The nanobody covered one helix of a Fis family transcriptional regulator from Pseudomonadaceae, together with the loop that follows it. On this surface, glutamates and an arginine lie among small hydrophobic side chains.

Target sequence: MLLTKRDQARIERRLVVTLTEACETAKAEIVGFVWLTHEVDYTAFPASLRVTWVFDTLANKRQALAVGQAERMVELTAVALSEADILVSPVSAHVQFDTEEQYQRAHAGNGQQRLARQRSTRD

Starting nanobody: QVQLVESGGGLVRTGGSLRLSCAASGSGVNIALSKWYRQAPGLQREWIATILRNGQVFYASSVEGRFTGSRENEETVYLYLNNLEPEDTAVYYCEVKLAPGSPSYWGQGTQVTVSS

Backbone model:
Amino acid sequence: MLLTKRDQARIERRLVVTLTEACETAKAEIVGFVWLTHEVDYTAFPASLRVTWVFDTLANKRQALAVGQAERMVELTAVALSEADILVSPVSAHVQFDTEEQYQRAHAGNGQQRLARQRSTRD
Amino acid sequence: QVQLVESGGGLVRTGGSLRLSCAASGSGVNIALSKWYRQAPGLQREWIATILRNGQVFYASSVEGRFTGSRENEETVYLYLNNLEPEDTAVYYCEVKLAPGSPSYWGQGTQVTVSS
Repeated sequence: MLLTKRDQARIERRLVVTLTEACETAKAEIVGFVWLTHEVDYTAFPASLRVTWVFDTLANKRQALAVGQAERMVELTAVALSEADILVSPVSAHVQFDTEEQYQRAHAGNGQQRLARQRSTRD
Repeated sequence: QVQLVESGGGLVRTGGSLRLSCAASGSGVNIALSKWYRQAPGLQREWIATILRNGQVFYASSVEGRFTGSRENEETVYLYLNNLEPEDTAVYYCEVKLAPGSPSYWGQGTQVTVSS
């Protein structure tokens, strides 16, 4: 499927708005949730679309998933996509969960680069 | 001007069932998105179900398998509450959007009380 650059820009602008609304809703409801982000390759749209829900710590992510908040986050994603005229199924295949803590641990196996870069922007 | 009316609440015994209705009235109404929430006194409002325009339905884990959401037509959605327990006691609200990106409309709420 080939989208024009104008179509891509329109979709991106809309998606930013709807995902921002999902993010603000989740911040009010989900302990430890910090932000969400999305990635898309418009040459494989909408199949390539990924929405990542990022928590501060692994402990808070685990707690949220244990009490069933994954369903809420998948639903909030589904609503945001639907509001942007993007319909995918299953929506859960387009949703990922991560942590700022886990990202730092993954890079701790390579040590030095993690500490220098990532801490300067979060404090 | 769109108006939402929620109905179907009431007093029911544990194990019972209710059908909640959320009906939008107005010229040219076509519900594109609807959600159900509930709120017990002193607690945070809880999302329980969402019905998308393409028929996909999402449920909170606390109600999945017991509650069923459906879109009856362009103007009306239902929430079927089955196998009710006392912890389901709350005011139930619907939220609807009539088009992508439009403001949400909220109903006034309907009380569900589940007695042991």

All structures and outcomes here were computed, and none was measured in an assay. Residues are numbered sequentially along each chain, without an antibody numbering scheme.

In the starting model, the binder's Trp47 and Phe58 lay against the target helix, while its Lys35 and Lys97 formed salt bridges with target Glu75 and Glu83, respectively. Each design was made from the best one so far, called the parent sequence, and compared with it.

With S34A/K97R swapped in, the nanobody was predicted to be a much weaker binder. Its Ser34, in CDR1, had made no steady target contact, whereas Lys97, in CDR3, had packed against target Glu83 as well as pairing with its charge. The variant could not be placed reliably on the target, and this design alone could not separate the two substitutions.

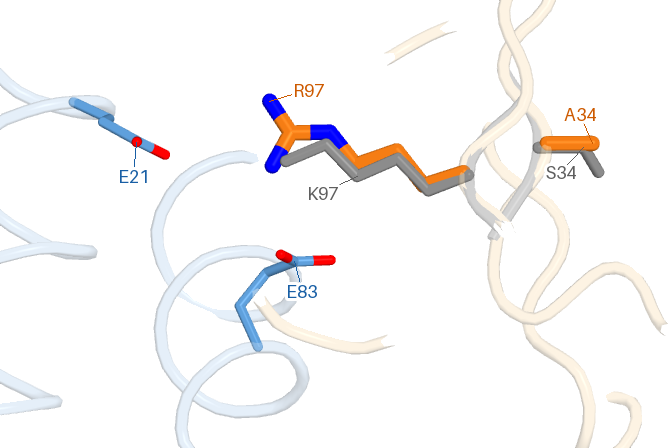
S34A/K97R overlaid on the parent's pose near target Glu21 and Glu83, with old side chains in gray, new ones in orange and target residues in blue. Throughout, dashed lines are the polar contacts of just the one model drawn; the description keeps to bonds found in a majority of the models.

Modelling K97R alone suggested far poorer binding, again without a dependable pose. This substitution was therefore enough to cause a large loss. Arginine keeps the positive charge, so the site beside target Glu83 may depend on lysine's shorter reach and more compact tip.

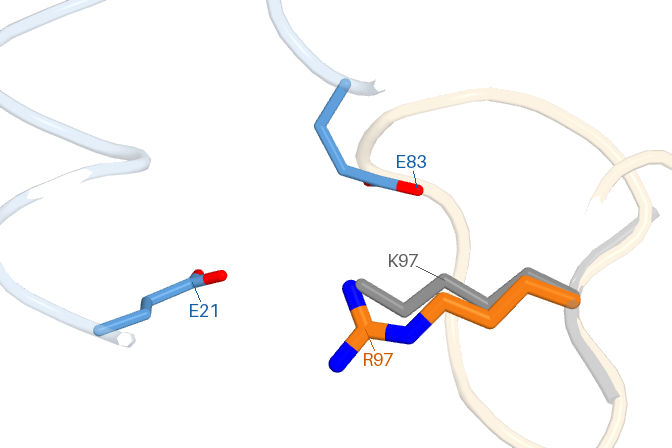
K97R overlaid on the parent's pose, with target Glu21 and Glu83.

For N54T/F58Y, both in CDR2, predicted affinity was much lower than the parent's. Binder Asn54 had only grazed target Leu87, but Phe58 had sat against target Val74, Glu75, Ala78 and Val91. A tyrosine hydroxyl might be hard to accommodate in that mostly nonpolar patch, although no clear pose emerged and the threonine could also have contributed.

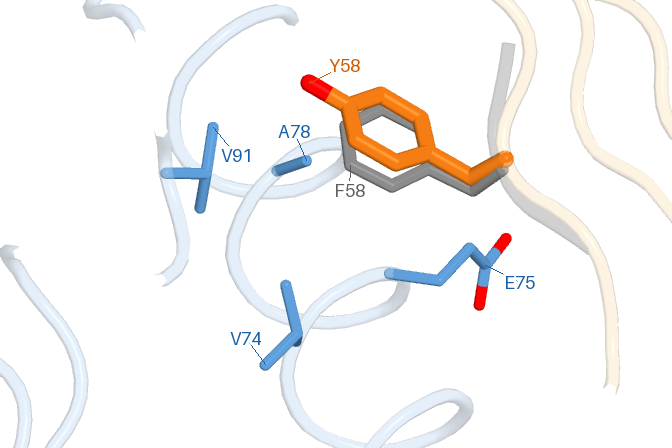
F58Y overlaid on the parent's pose, with target Val74, Glu75, Ala78 and Val91.

A32R, in CDR1, was predicted to strongly disfavor complex formation. The alanine had no consistent target contact, and the arginine gained a salt bridge to target Glu83. However, binder Lys97 switched its salt bridge from Glu83 to target Glu21, and binder Gly101 lost its backbone hydrogen bond to Glu83. The new ion pair apparently displaced a better arrangement.

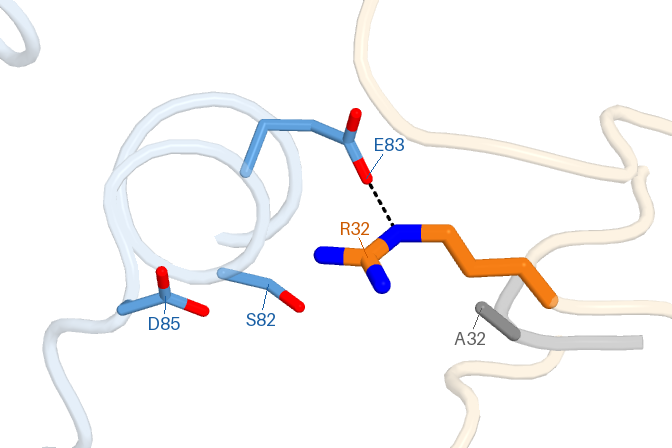
A32R with target Ser82, Glu83 and Asp85.

Computed binding with L33R/Q56R worsened sharply. Binder Leu33, in CDR1, had rested on target Val79, and Gln56, in CDR2, had brushed target Val88, Ser89 and Val91. Long, charged side chains may have fitted poorly against these uncharged neighbors, but the model offered no trustworthy complex in which to check either one.

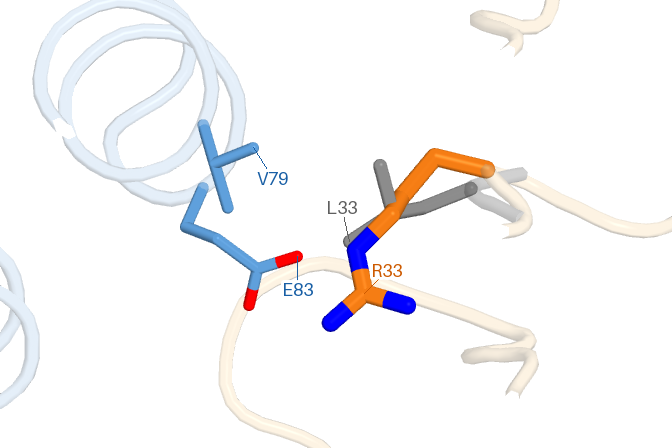
L33R overlaid on the parent's pose, with target Val79 and Glu83.

The T50N/S102D variant's predicted affinity decreased greatly, and its position on the target was uncertain. Binder Thr50, in CDR2, had both packed on and hydrogen-bonded to target Glu75, while Ser102, in CDR3, had no lasting contact. Asparagine may have disturbed that fit, or the added aspartate may have been unwelcome near an acidic surface.

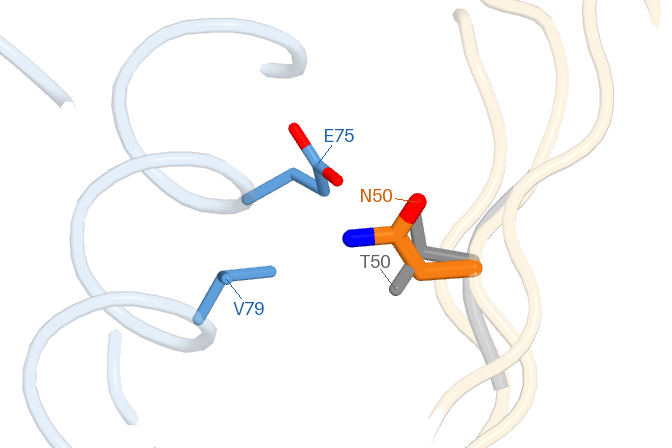
T50N overlaid on the parent's pose, with target Glu75 and Val79.

Swapping in L33P/P100M gave a far weaker binder by prediction, with no settled pose. It replaced the binder leucine on target Val79 and the CDR3 proline that lay against target Glu83. Proline restricts the backbone, so adding one and removing another could have reshaped both loops.

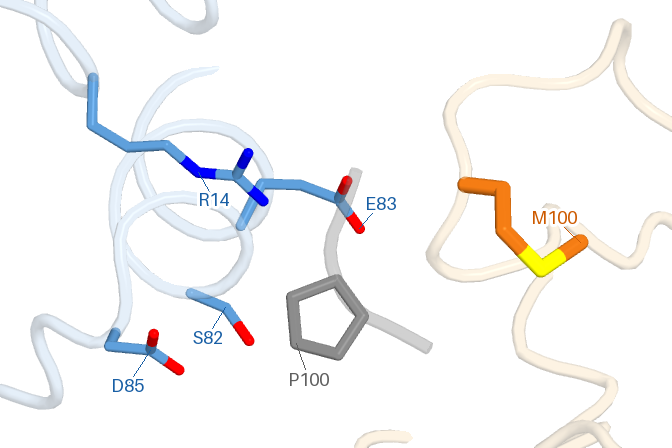
P100M overlaid on the parent's pose, with target Arg14, Ser82, Glu83 and Asp85.

Calculations on F58P/K97D pointed to much poorer binding and yielded no credible complex. The binder lost the aromatic ring that had covered target Val74, Ala78 and Val91, and the charge facing target Glu83 was reversed. Either change could plausibly account for the result.

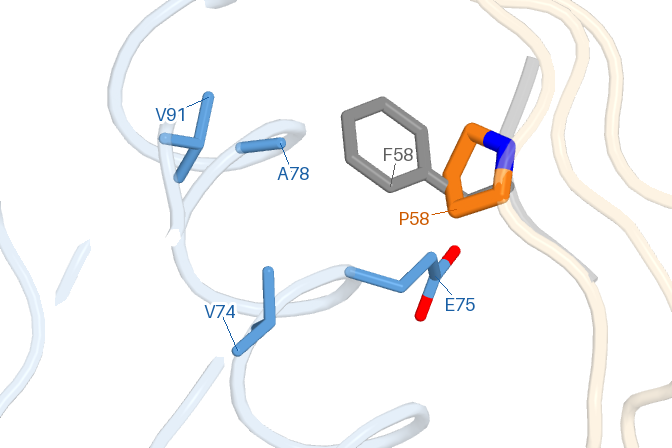
F58P overlaid on the parent's pose, with target Val74, Glu75, Ala78 and Val91.

L33R/P100N had a far lower modelled affinity than the parent sequence. The binder side chains that had touched target Val79 and Glu83 both became polar, and the new contacts could not be determined. L33R had now appeared in two large losses, but its own effect remained untested.

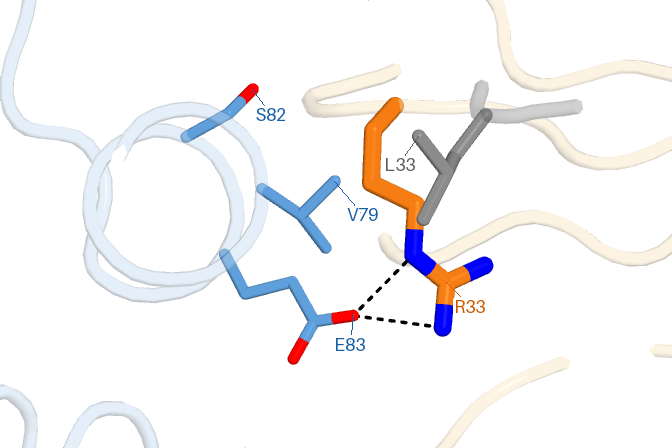
L33R with target Val79, Ser82 and Glu83.

K35Q/P100S was expected to hinder complex formation severely. Binder Lys35, in CDR1, had paired with target Glu75 and packed on Val79, despite the like charge of target Arg72 nearby. Glutamine cannot form that salt bridge, and serine lacks the ring that binder Pro100 had set against target Glu83. With no reliable pose, their shares of the loss were unclear.

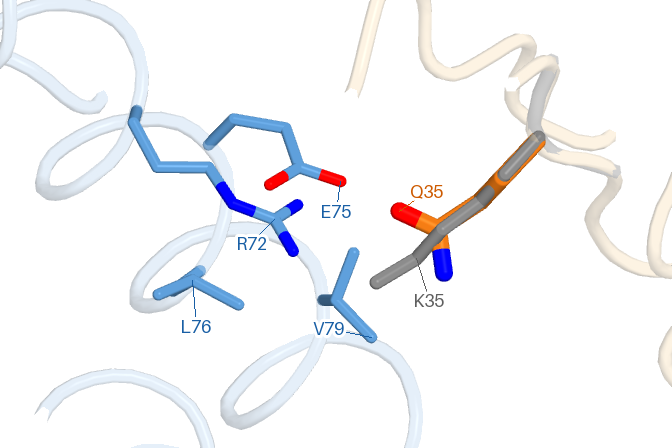
K35Q overlaid on the parent's pose, with target Arg72, Glu75, Leu76 and Val79.

Predicted binding with L33D/Y59H improved. Binder Asp33 gave up the leucine's contact with target Val79 and hydrogen-bonded to target Ser82, although this put it near the like charge of Glu83. Binder His59, in CDR2, only skimmed target Glu71, as the tyrosine had.

Elsewhere, binder Arg53 gained a hydrogen bond to target Ser82 and packing on Leu87, and binder Gln56 settled against target Ser89. Binder Trp47 lost contact with target Glu71, Leu52 left target Ser82, and Glu64 no longer faced the like-charged Glu71. A closer grip on the helix end and loop may explain the gain, though neither substitution could be credited alone. Both were carried forward in the new parent sequence.

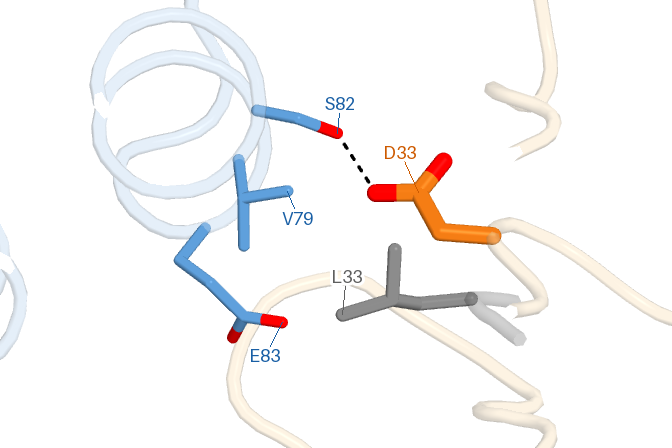
L33D with target Val79, Ser82 and Glu83.

The N54F variant's computed affinity fell steeply. In this parent, binder Asn54 packed against target Leu87. Phenylalanine might seem a natural partner for leucine, yet no convincing pose was found. The ring may have been too bulky, or the CDR2 turn may have relied on a backbone shape that asparagine adopts more easily.

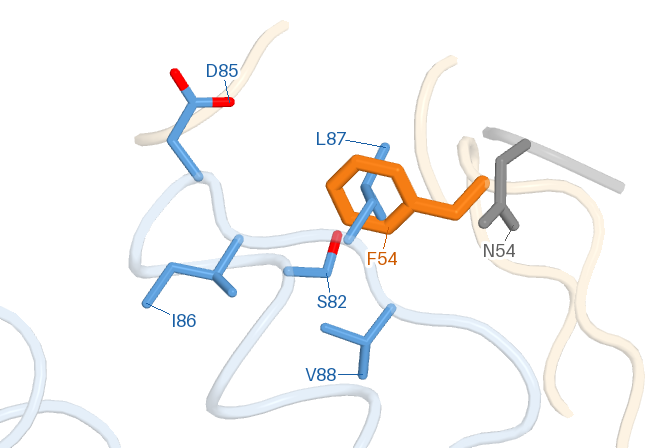
N54F overlaid on the parent's pose, with target Ser82, Asp85, Ile86, Leu87 and Val88.

With K35R swapped in, the nanobody came out as a stronger predicted binder. The arginine kept the lysine's salt bridge to target Glu75, its packing on Val79 and its proximity to Arg72. Binder Trp47 regained target Glu71, while binder Ser61 and Pro100 lost contacts with target Gly68 and Asp85, respectively. These shifts did not clearly explain the gain, but arginine's broader charged group may engage Glu75 better. K35R joined the parent sequence.

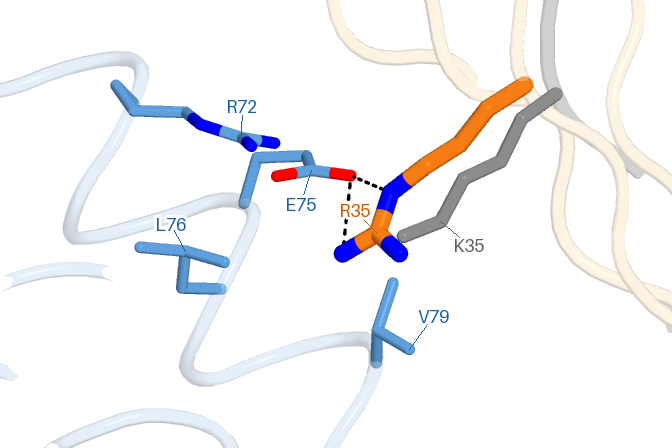
K35R with target Arg72, Glu75, Leu76 and Val79.

Modelling R35N indicated much poorer binding. The short, neutral asparagine hardly reached target Glu75, and both the salt bridge and the packing on target Val79 disappeared. Removing the like charge beside target Arg72 evidently did not compensate.

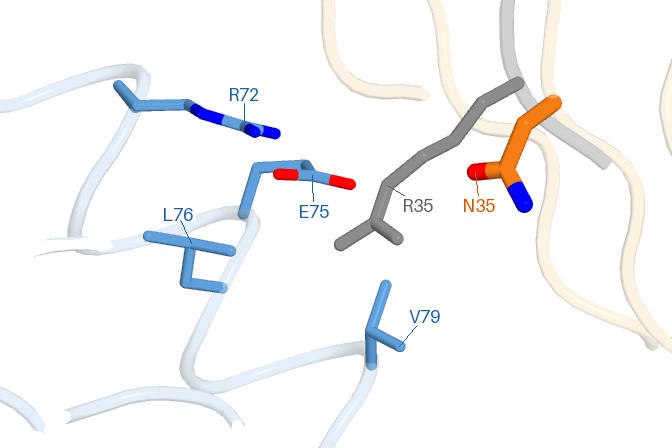
R35N with target Arg72, Glu75, Leu76 and Val79.

For R53L/G101D, predicted affinity was far below the parent's, and the pose was unresolved. Binder Arg53, in CDR2, had hydrogen-bonded to target Ser82, including its backbone, formed a salt bridge with Asp85 and packed on Leu87. Leucine could offer only the packing. Aspartate also put a negative charge where the binder's Gly101 backbone had bonded to target Glu83, so both substitutions were plausible causes.

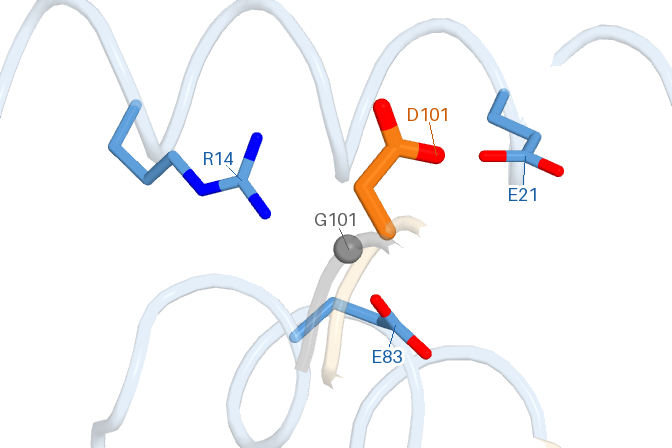
G101D overlaid on the parent's pose, with target Arg14, Glu21 and Glu83.

R35Y/Q56F was predicted to disfavor complex formation heavily. Binder Tyr35 still packed on target Val79 but had no salt bridge to Glu75. Binder Phe56 stayed against target Ser89 but lost the glutamine's hydrogen bond to the Val88 backbone. Binder Leu52 gained contact with target Ala78, yet Phe58 lost target Val74 and Val91, Trp47 lost target Glu71, and Glu64 again approached that like charge. Aromatic packing seemed a poor substitute for the polar interactions.

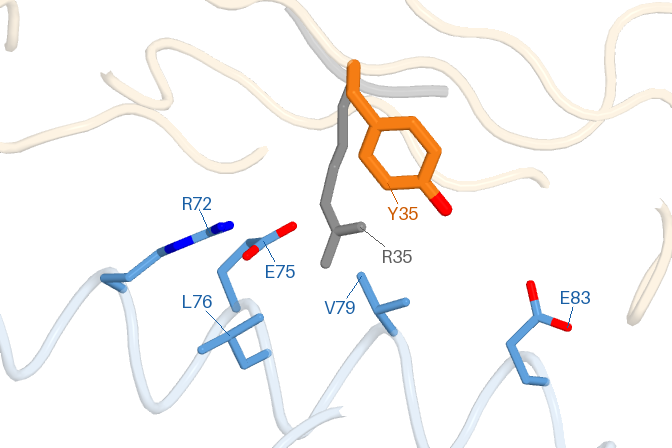
R35Y with target Arg72, Glu75, Leu76, Val79 and Glu83.

The best design overall carried L33D/K35R/Y59H. It had a confidently modelled interface and was predicted to bind far better than the starting nanobody.

Final sequence: QVQLVESGGGLVRTGGSLRLSCAASGSGVNIADSRWYRQAPGLQREWIATILRNGQVFHASSVEGRFTGSRENEETVYLYLNNLEPEDTAVYYCEVKLAPGSPSYWGQGTQVTVSS

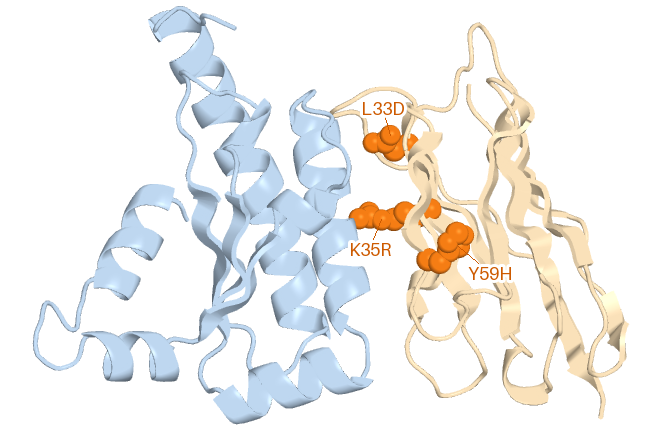
The whole final complex, with the target in pale blue, the binder in pale orange and the side chains that differ from the start as orange spheres.

For this target, the predictions favor a long, positive side chain at binder position 35, preferably arginine, to pair with target Glu75 and cover Val79. At position 97 they favor lysine facing target Glu83, with the binder's Pro100 and Gly101 alongside. They also favor Asp33 together with His59, a combination in which binder Asp33 and Arg53 both bonded to target Ser82. The rest of the modelled interface rested on the binder's Trp47, Thr50 and Phe58 along the helix, and on its polar Arg53, Asn54 and Gln56 along the loop. Apart from Asn54, none of these was changed alone, so their individual importance is less certain.

The predictions argue against arginine at binder position 32 or 97, phenylalanine at 54 and neutral residues at 35. More tentatively, they discourage acidic substitutions in CDR3 near target Glu83 and the exchange of CDR2 hydrogen bonds for hydrophobic bulk.